The target is the Regulator of competence-specific genes from Rhodobacterales, and the sequence shown may be one domain of it. The binder is an 83-residue minibinder built from helices. Everything said here about structure or outcome is a model's prediction; none of it has been measured in an experiment.

Target: MATSQSTIDHLTDLLSDAGPIRALPMFGEFGLYCGIRLIGLVCDDRLYLKITDDTRDFGLEKAPPYPGAKPHFLIDEEMLENPETLLALVKVTYDALPDPKKVPKRLQGL

Starting binder: EEEEEELLMKLFPQSEEDAKDSFDFAIYEFQEAMASESEEEKEEGKKEFEFFLRVFERGAKEMPDSEEFKKLIKKFRKVLEAQ

Folding the sequences together gives this model.
Amino acid sequence: MATSQSTIDHLTDLLSDAGPIRALPMFGEFGLYCGIRLIGLVCDDRLYLKITDDTRDFGLEKAPPYPGAKPHFLIDEEMLENPETLLALVKVTYDALPDPKKVPKRLQGL
Amino acid sequence: EEEEEELLMKLFPQSEEDAKDSFDFAIYEFQEAMASESEEEKEEGKKEFEFFLRVFERGAKEMPDSEEFKKLIKKFRKVLEAQ
């Protein structure tokens, strides 16, 4: 795995004001969920947020979280140090994403 | 290819619990892609789901006695056949 538990614990705490944040194992990395919605990935200790129609034009750096993946917004150190901006971005991202048809097992009953 | 094999070895789930969580992620992404009106997004989603199946197949070689890996691989294949 390329993402440490300490990184996951930090990001979960940092983002908790946006909603109930959960990180679940995903092929050696982590999927990051708010409620039942997958809002992003944490790969190589770096946070990637899904790009939505509402955020597409925000001028944030884009990168695939792993080879072959769809581009995501790569959240840099400056944004991590500005939690109000990051929380607002997470809330907008969450609101624009649909509920999944099948909820991940670990998130059922939330 | 040589680059893909290295990636498969890096990504395969190291436990049956991680495999279950990773499978749920794969299903999440597949269903999101299949709900798109874009044929390109559907095709990309199918290719990604097939890639995740190859990751699981590689992991099954590392855990040949795991019934959970075998069960999950069958589920991957059933989902693909339903397309």

How does the starting design sit? Its second helix does most of the work. Phe25 of the binder rests among target residues Met26, Phe27, Leu38 and Leu41. One turn along, binder Tyr28 lies against Tyr33, Arg37, Leu38, Pro100 and Pro104 of the target, and its side chain hydrogen-bonds to the backbone of Leu38. Acidic binder residues face basic target ones: Asp21 pairs with Arg106, while Glu29 and Glu32 both pair with Lys50. From helix 3, binder Phe52, Val55 and Phe56 cover target Phe27, and Glu48 hydrogen-bonds to Tyr66. This design is the first incumbent, the one each mutant must beat.

Q: Two edits fall on helix 2, p.Glu17Gln+p.Ile27Val. One removes a negative charge, the other trims a greasy side chain. What follows?

A: The pair is predicted to be tolerated, scoring level with the incumbent, which stays. Gln17 grazes target Arg106 just as Glu17 does, and Val27 grazes Lys102 just as Ile27 does. Binder Asp21 no longer lies against Arg106. Neither edited residue has much contact to lose, which probably explains the small effect.

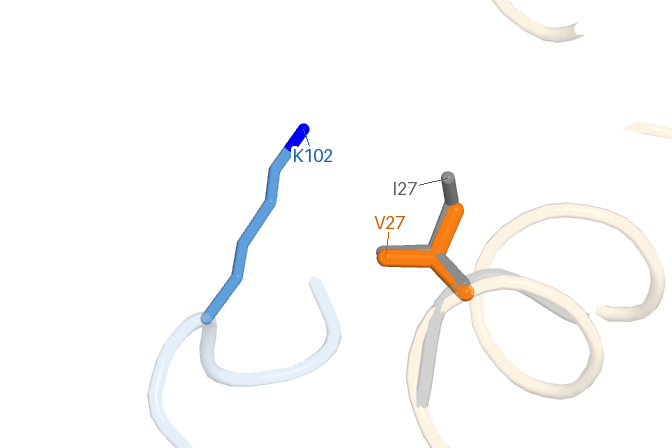
The edit p.Ile27Val near target Lys102, with the old side chain in gray, the new one in orange and the target in blue. Only one of the repeated predictions is pictured each time, with dashes for its possible hydrogen bonds; the text follows the consensus of the predictions, so the two can differ.

Q: Next comes p.Phe12Arg+p.Val55Met. Position 12 is in the loop after helix 1, and position 55 is on helix 3, facing target Phe27. Does the mutant gain or lose?

A: The predicted effect is positive, and this mutant becomes the incumbent. Arg12 has no lasting contact with the target, and neither does the Phe12 it replaces. Met55 stays against Phe27, as Val55 does. Elsewhere, binder Glu17 now forms a salt bridge with Arg106, and Glu48 adds packing on Tyr66. Met is longer than Val and may cover Phe27 better, but the two edits are not separated, so neither earns the credit.

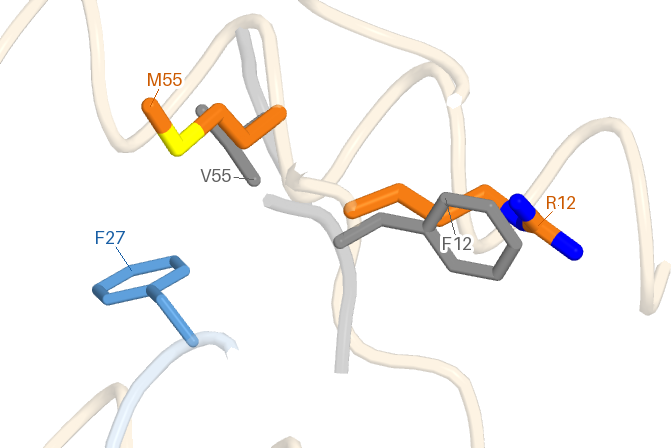
The edits p.Val55Met and p.Phe12Arg, with target Phe27.

Q: What if p.Asp24Glu+p.Tyr28Asp changes two neighboring contact points on helix 2, lengthening one acid and replacing an aromatic ring with another acid?

A: This mutant scores far below the incumbent, which is kept. Asp24 of the incumbent touches target Pro104 and hydrogen-bonds to the backbone of Lys105; Glu24 only grazes Lys105 and Arg106. Asp28 keeps Pro104 but loses Tyr33, Leu38, Pro100 and the hydrogen bond to Leu38's backbone. The whole pose shifts, and the salt bridges from binder Glu17 and Glu29 disappear. A small charged side chain is likely a poor substitute for a ring on this greasy patch, though Asp24Glu may share the blame.

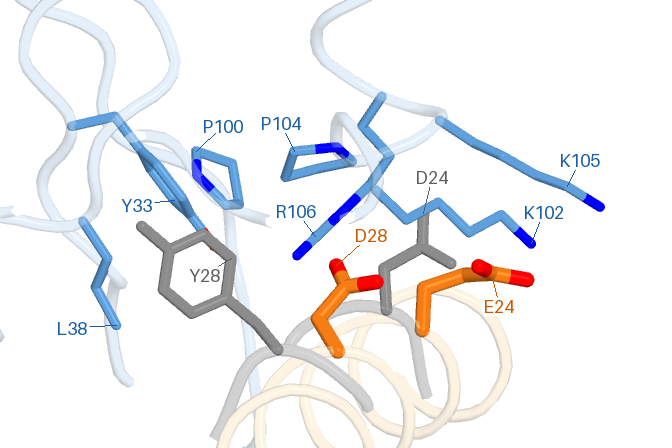
The edits p.Tyr28Asp and p.Asp24Glu, near target residues including Tyr33, Leu38, Pro100, Pro104 and Lys105.

Q: Consider p.Glu29Tyr+p.Glu48Ser+p.Phe56Val, which touches helix 2 once and helix 3 twice. How does it fare?

A: It is predicted to weaken binding by a large margin, so the incumbent remains. Tyr29 gives up the salt bridge with target Lys50 and only brushes Leu38, Tyr66 and Lys70. Ser48 still hydrogen-bonds to Tyr66, and Val56 still sits on Phe27. Farther off, binder Asp24 leaves Pro104, Phe25 leaves Phe27, and Gln31 loses its hydrogen bond to the backbone of Lys102. These contacts do not show which edit is responsible.

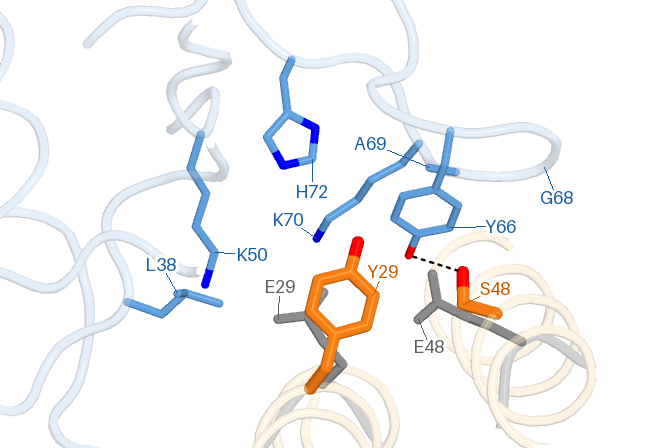
The edits p.Glu48Ser and p.Glu29Tyr, near target residues including Lys50, Tyr66 and Lys70.

Q: Now p.Ser22Trp+p.Phe25Met+p.Tyr28Ala alters three contact residues along helix 2 at once. What does the model make of it?

A: The mutant is predicted to be damaging, and severely so; the incumbent stands. The model settles on no reliable placement, so there are no new contacts to read. What is at stake is clear from the incumbent: Ser22's hydrogen bond to the backbone of target Phe27, Phe25's place among Met26, Phe27, Leu38 and Leu41, and Tyr28's contacts with Tyr33, Leu38 and the prolines. Putting a bulky Trp where a small Ser fits may add to the trouble, but the three edits cannot be told apart.

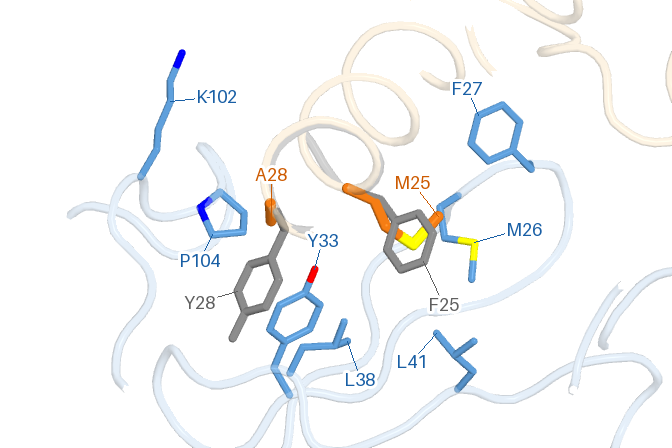
The edits p.Phe25Met and p.Tyr28Ala, laid onto the earlier design's pose, near target residues including Met26, Phe27, Tyr33 and Leu38.

Q: p.Glu29Tyr returns, this time with p.Glu48Gln: p.Glu29Tyr+p.Glu48Gln. Is the result the same as before?

A: No, this pair looks harmless in the predictions, about equal to the incumbent, which is retained. Tyr29 again loses the salt bridge with target Lys50 and merely skims Tyr66. Gln48 loses the hydrogen bond to Tyr66 and only grazes it, while binder Phe52 moves off Tyr66 and Ile27 settles on Lys102. Binder Glu32 also pairs with Lys50, which may soften the loss of Glu29. The earlier collapse therefore seems unlikely to come from Glu29Tyr alone.

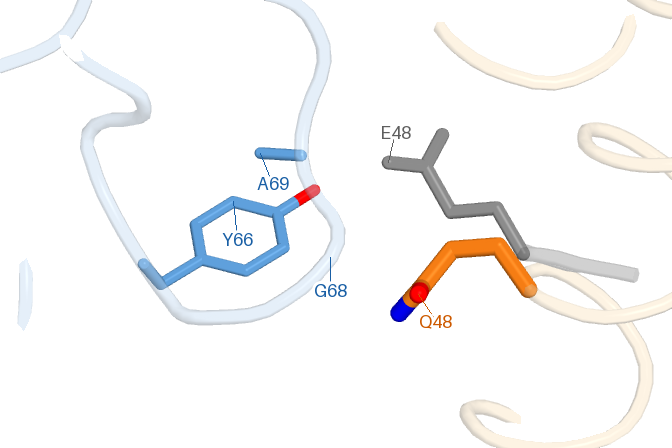
The edit p.Glu48Gln, near target Tyr66, Gly68 and Ala69.

Q: How much can a single hydroxyl matter? In p.Tyr28Phe+p.Glu48Asp, Tyr28 keeps its ring but loses that group, and Glu48 becomes one carbon shorter.

A: The predicted effect is strongly negative, and the incumbent holds. Phe28 still lies against target Pro100 and Pro104, but its contacts with Tyr33 and Leu38 are gone. Asp48 drops Tyr66 and only skims Lys70. Binder Glu17 loses its salt bridge with Arg106, and Asp24 loses both Pro104 and the backbone of Lys105. Phe has no hydroxyl, so it cannot make Tyr28's hydrogen bond to the backbone of Leu38; that probably contributes, alongside whatever Glu48Asp does.

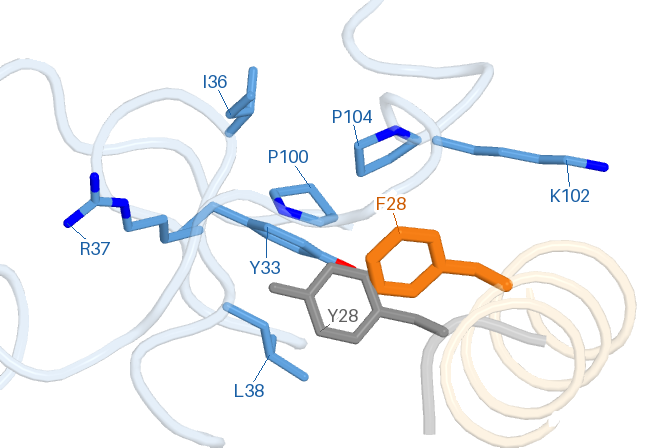
The edit p.Tyr28Phe, near target residues including Tyr33, Leu38, Pro100 and Pro104.

Q: With p.Leu11Tyr+p.Phe25Ile+p.Glu48Ile, helix 1 gains a ring, helix 2 loses one, and helix 3 swaps an acid for a greasy side chain. Better or worse?

A: Far worse: the mutant is predicted to be harmful, and the incumbent is unchanged. Tyr11 only grazes target Phe27, Glu29, Tyr66 and Pro67. Ile25 keeps Met26 but lets go of Phe27, Leu38 and Leu41. Ile48 cannot hydrogen-bond through its side chain, and it merely brushes Tyr66 and Gly68. The smaller, ringless Ile25 probably fills its pocket poorly, though three edits share this outcome.

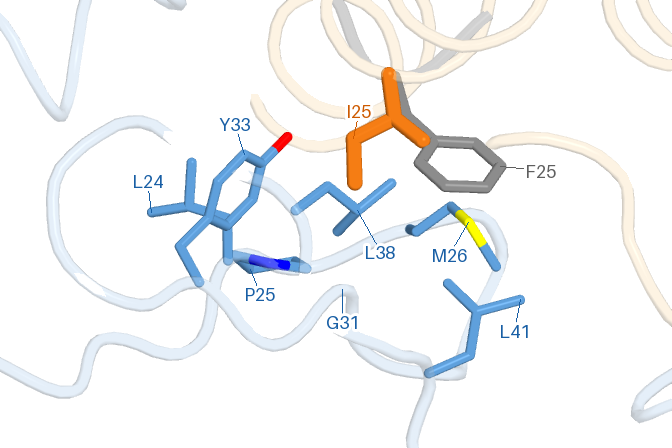
The edit p.Phe25Ile, near target residues including Met26, Tyr33, Leu38 and Leu41.

Q: What of p.Phe25Tyr+p.Phe52Leu+p.Met55Val? Position 25 keeps an aromatic ring, position 52 on helix 3 loses one, and position 55 goes back to the starting residue.

A: This mutant scores far below the incumbent, which stays in place. Yet the edited residues hold on well. Tyr25 keeps target Met26, Phe27, Leu38 and Leu41 and adds a hydrogen bond to Tyr66. Leu52 still touches Phe27 and Tyr66, and Val55 still touches Phe27. The losses lie elsewhere: binder Asp21 moves off Pro25 and Arg106, and Asp24 loses its hydrogen bond to the backbone of Lys105. The contacts do not account for so large a fall.

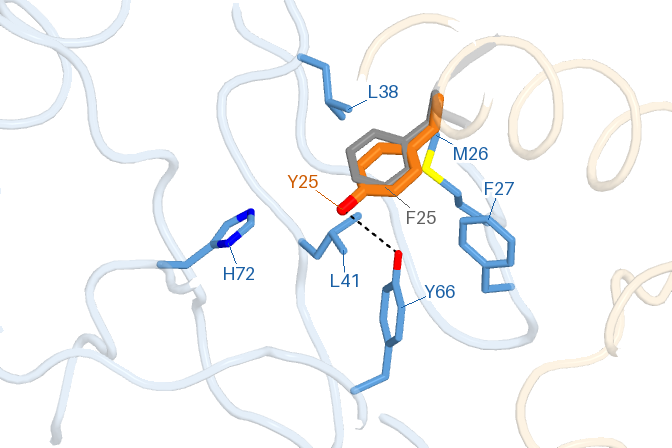
The edit p.Phe25Tyr, with the old binder laid onto the new pose, near target residues including Met26, Phe27, Leu38 and Tyr66.

Q: Suppose Met55 is left alone and p.Phe25Tyr+p.Phe52Leu is joined by p.Arg58Lys, a like-for-like swap of positive charge on helix 3. Does the result change?

A: Hardly: the mutant is again predicted to weaken binding greatly, and the incumbent survives. Lys58, like Arg58, has no lasting contact with the target. Tyr25 again hydrogen-bonds to target Tyr66, though it leaves Leu41, and Leu52 keeps Phe27 and Tyr66. So the reversal at position 55 is not needed for a fall this large. Suspicion shifts to the two shared edits, without settling between them.

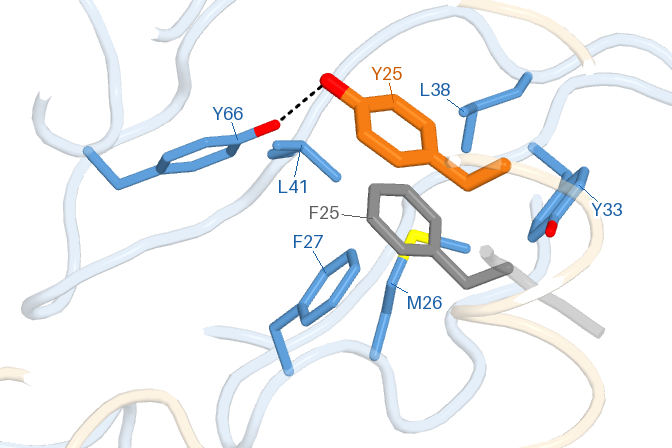
The edit p.Phe25Tyr, near target residues including Met26, Phe27, Leu38 and Tyr66.

Q: Two acids are replaced in p.Glu32Asn+p.Glu41Tyr, one on helix 2 and one on helix 3. Each pairs with a target lysine in the incumbent. What happens?

A: The change is predicted to be damaging to a large degree, so the incumbent is kept. Asn32 trades its salt bridge with target Lys50 for contact with Pro98. Tyr41 trades its salt bridge with Lys70 for packing on Lys70 and Arg56 and a hydrogen bond to the backbone of Ile51. The pose shifts: binder Glu17 loses Arg106 and Ser22 loses the backbone of Phe27, while Asp24 picks up Lys102. Removing two negative charges that face lysines is a plausible cause.

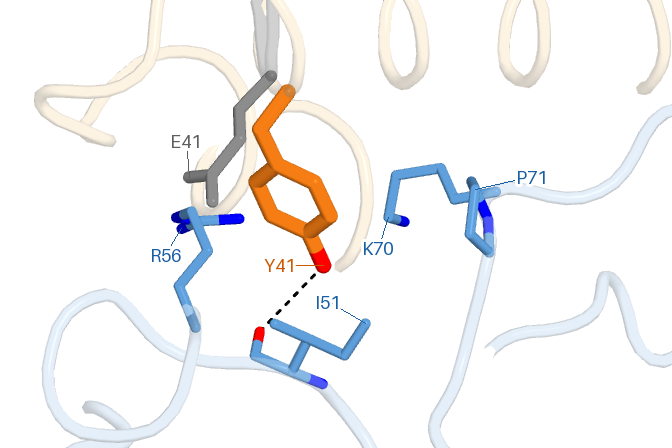
The edit p.Glu41Tyr, with the old binder laid onto the new pose, near target Ile51, Arg56, Lys70 and Pro71.

Q: Can Met stand in for Leu and Phe? The mutant is p.Leu11Met+p.Glu17Gln+p.Phe25Met.

A: Not in this combination, which is predicted to be strongly harmful; the incumbent carries on. Met11 moves onto target Tyr66, and Gln17 loses the salt bridge with Arg106. Met25 still reaches Met26, Phe27, Leu38 and Leu41. Elsewhere, binder Asp24 loses its hydrogen bond to the backbone of Lys105, and Tyr28 leaves Tyr33 for Pro98. Met25 matches Phe25 in contacts but lacks its flat ring, which may matter here.

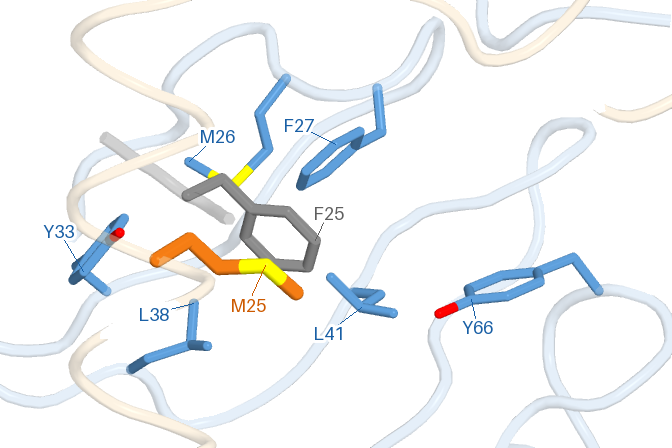
The edit p.Phe25Met, near target residues including Met26, Phe27, Leu38 and Leu41.

Q: p.Leu11Met appears again, now with p.Gln14Arg in the loop and p.Glu44Asp on helix 3. Where does p.Leu11Met+p.Gln14Arg+p.Glu44Asp land?

A: It scores above the incumbent and replaces it. Leu11 only grazes target Phe27, whereas Met11 rests on both Phe27 and Tyr66. Arg14 and Asp44 have no lasting target contact, like the residues they replace. Binder Glu48 gives up its packing on Tyr66. The longer, flexible Met probably helps cover the two rings, but the other edits are not ruled out as contributors.

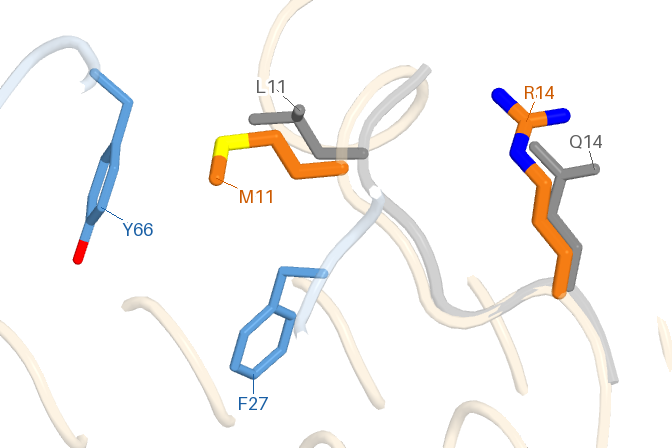
The edits p.Leu11Met and p.Gln14Arg, with target Phe27 and Tyr66.

Q: Against this new incumbent, p.Lys20Glu+p.Phe25Tyr+p.Phe52Leu reverses a charge on helix 2 and brings back two familiar edits. Does the new background rescue them?

A: It does not; the predicted effect is negative and large, and the incumbent stays. Glu20 only grazes target Lys105. Tyr25 keeps its greasy neighbors and hydrogen-bonds to Tyr66, and Leu52 touches Phe27 and Tyr66. Meanwhile binder Met11 leaves Phe27, and Asp24 leaves Pro104. The edited positions look well seated, so their contacts alone do not explain the drop.

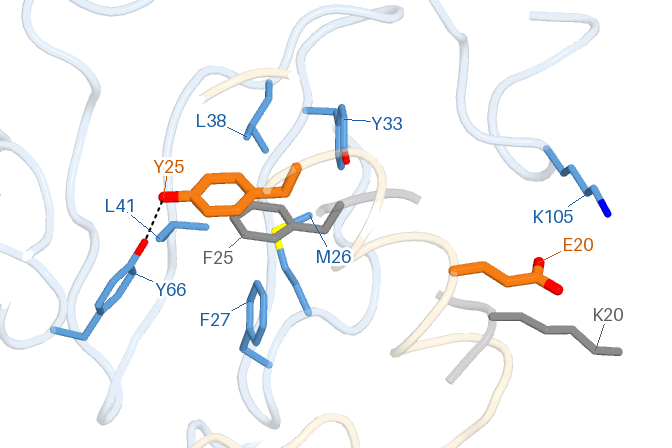
The edits p.Phe25Tyr and p.Lys20Glu, near target residues including Met26, Phe27, Tyr66 and Lys105.

Q: Take Phe25Tyr away and p.Lys20Glu+p.Phe52Leu remains. Is Phe25 the key to the earlier falls?

A: Apparently not, since this mutant is still predicted to be far worse than the incumbent, which remains. Glu20 now forms a salt bridge with target Lys105, and binder Glu41 pairs with Lys70. Leu52 stays on Phe27. Leu has no aromatic ring to set against that of Phe27, a possible reason for the loss even though the contact persists.

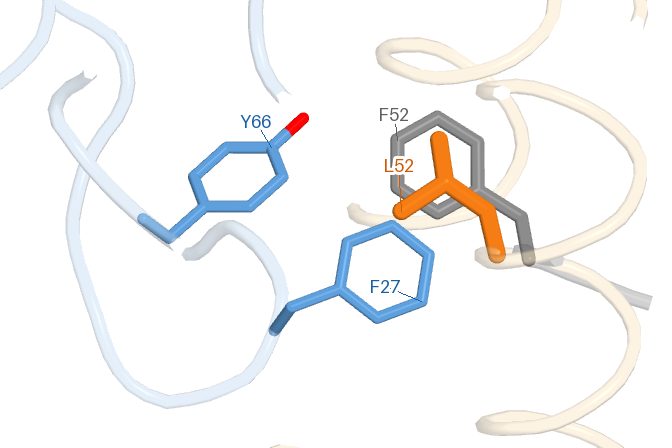
The edit p.Phe52Leu, with target Phe27 and Tyr66.

Q: What do edits away from the interface do? p.Glu57Lys+p.Glu68Ile changes helix 3 and helix 4.

A: Nothing notable: the mutant is predicted to be tolerated, on a par with the incumbent, which is kept. Neither position has lasting contact with the target before or after. That distance is the likely reason, since even a reversed charge has little nearby to act on.

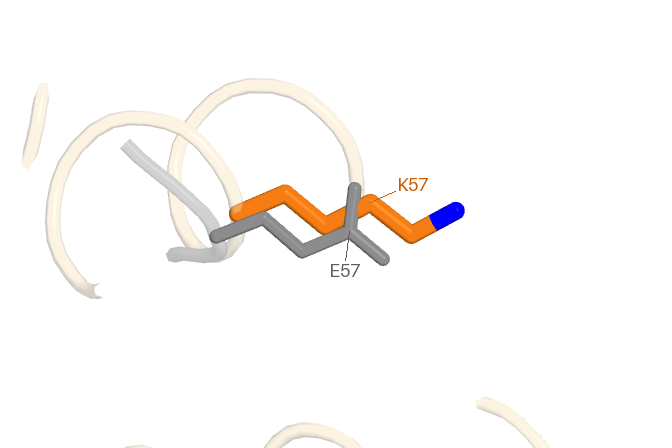
The edit p.Glu57Lys, with no target residue close enough to be drawn.

Q: p.Lys20Glu is now paired with p.Asp21Asn, which removes the charge facing target Arg106. How does p.Lys20Glu+p.Asp21Asn score?

A: About level with the incumbent, so it is predicted to be harmless and nothing is carried forward. Asn21 loses the salt bridge with Arg106 but hydrogen-bonds to the backbone of target Pro25, while Glu20 pairs with Lys105. The pose shifts, and binder Asp24 loses Pro104 and the backbone of Lys105. The new acid at 20 may offset the one lost at 21. Since Lys20Glu is tolerated here, Phe52Leu looks the likelier culprit in the previous pairing.

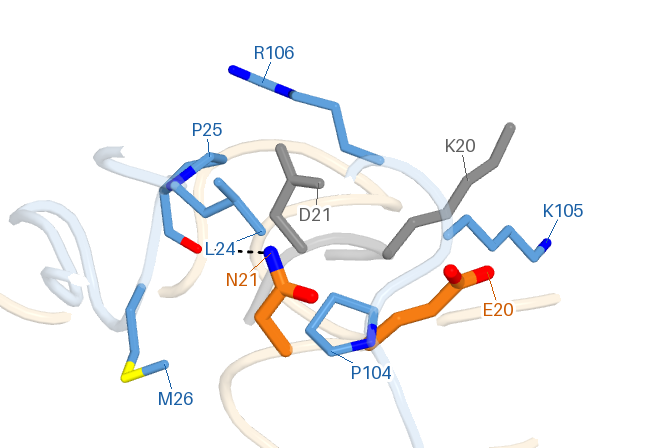
The edits p.Asp21Asn and p.Lys20Glu, near target residues including Pro25, Lys105 and Arg106.

Q: Should an acid do better than an amide beside target Lys101 and Lys102? p.Gln31Glu+p.Phe52Leu tries it on helix 2, with Phe52Leu alongside.

A: The mutant scores below the incumbent, plainly but not drastically, and is set aside. Glu31 does just what Gln31 does: it lies on Lys101 and hydrogen-bonds to the backbone of Lys102. Leu52 keeps Phe27 and adds Tyr66. The contacts show no loss, but the missing ring at 52 is again a reasonable suspect.

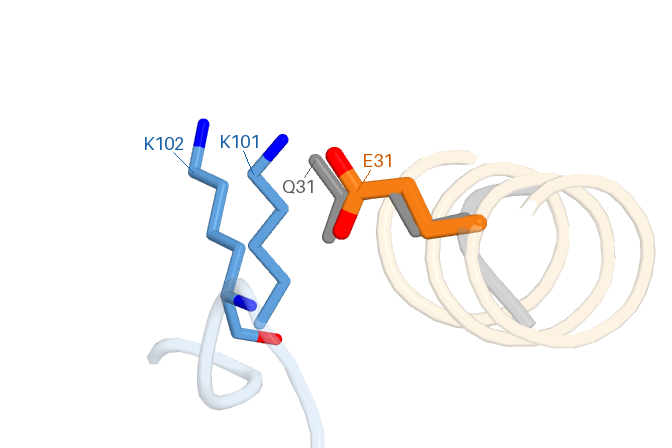
The edit p.Gln31Glu, with target Lys101 and Lys102.

Q: Finally, p.Phe25Tyr+p.Gln31Glu+p.Phe56Ala leaves Phe52 in place but cuts Phe56, on helix 3, down to a stub. What now?

A: The mutant is predicted to be tolerated, matching the incumbent without displacing it. Tyr25 keeps target Met26, Phe27, Leu38 and Leu41, and Glu31 repeats Gln31's contacts. Ala56 only grazes Phe27. Tyr keeps the ring at 25, which may be why it passes here where Met and Ile appear in failing mutants. Phe52 and Met55 still cover Phe27, so Phe56 may be partly spare.

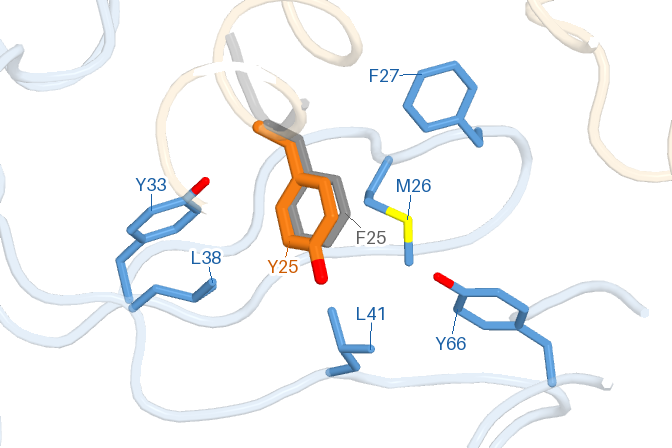
The edit p.Phe25Tyr, near target residues including Met26, Phe27, Leu38 and Tyr66.

The overall best is therefore the incumbent carrying p.Leu11Met+p.Phe12Arg+p.Gln14Arg+p.Glu44Asp+p.Val55Met, predicted to be far better than the starting design.

Final binder: EEEEEELLMKMRPRSEEDAKDSFDFAIYEFQEAMASESEEEKEDGKKEFEFFLRMFERGAKEMPDSEEFKKLIKKFRKVLEAQ

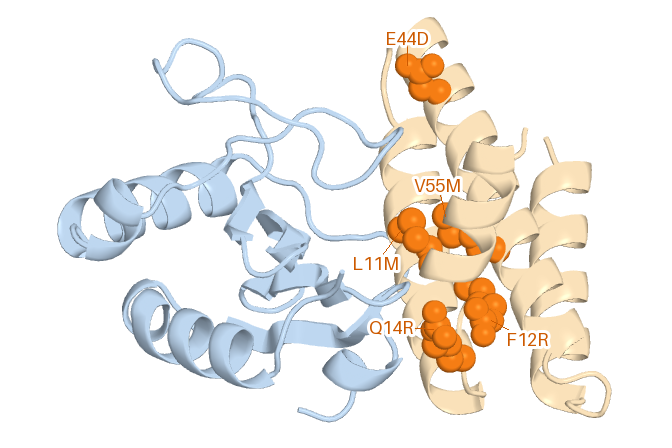
The whole final complex, with the target in pale blue, the binder in pale orange and the side chains that differ from the start as orange spheres.

What does this target want from a binder? The predictions favor a helix that sets an aromatic ring at position 25 among target Met26, Phe27, Leu38 and Leu41. Phe serves, and Tyr seems acceptable; Met and Ile appear only in mutants that fall far. At 28 they favor Tyr, with both ring and hydroxyl: Phe, Asp and Ala all accompany large losses, though never as lone edits.

Around target Phe27, the predictions favor Phe at 52. Every mutant with Leu there scores lower, whatever its partners, although Leu is never tried alone. Met at 11 and 55 belongs to the improved designs, but its own share is unproven. Phe56 looks more forgiving: Ala passes in one combination, while Val sits in a failing one.

The basic target residues Lys50, Lys70, Lys105 and Arg106 favor acids opposite them. Single bridges can seemingly be spared, as at 29 or 21, but replacing Glu32 and Glu41 together is predicted to be costly. Asp24 is best kept, since its one replacement falls with Tyr28Asp. At 48, Gln passes while Ser, Asp and Ile sit in failing mutants, so the lesson there stays open.

Above all, the predictions warn against judging by contacts alone: a side chain can keep its neighbors and the mutant can still score far lower.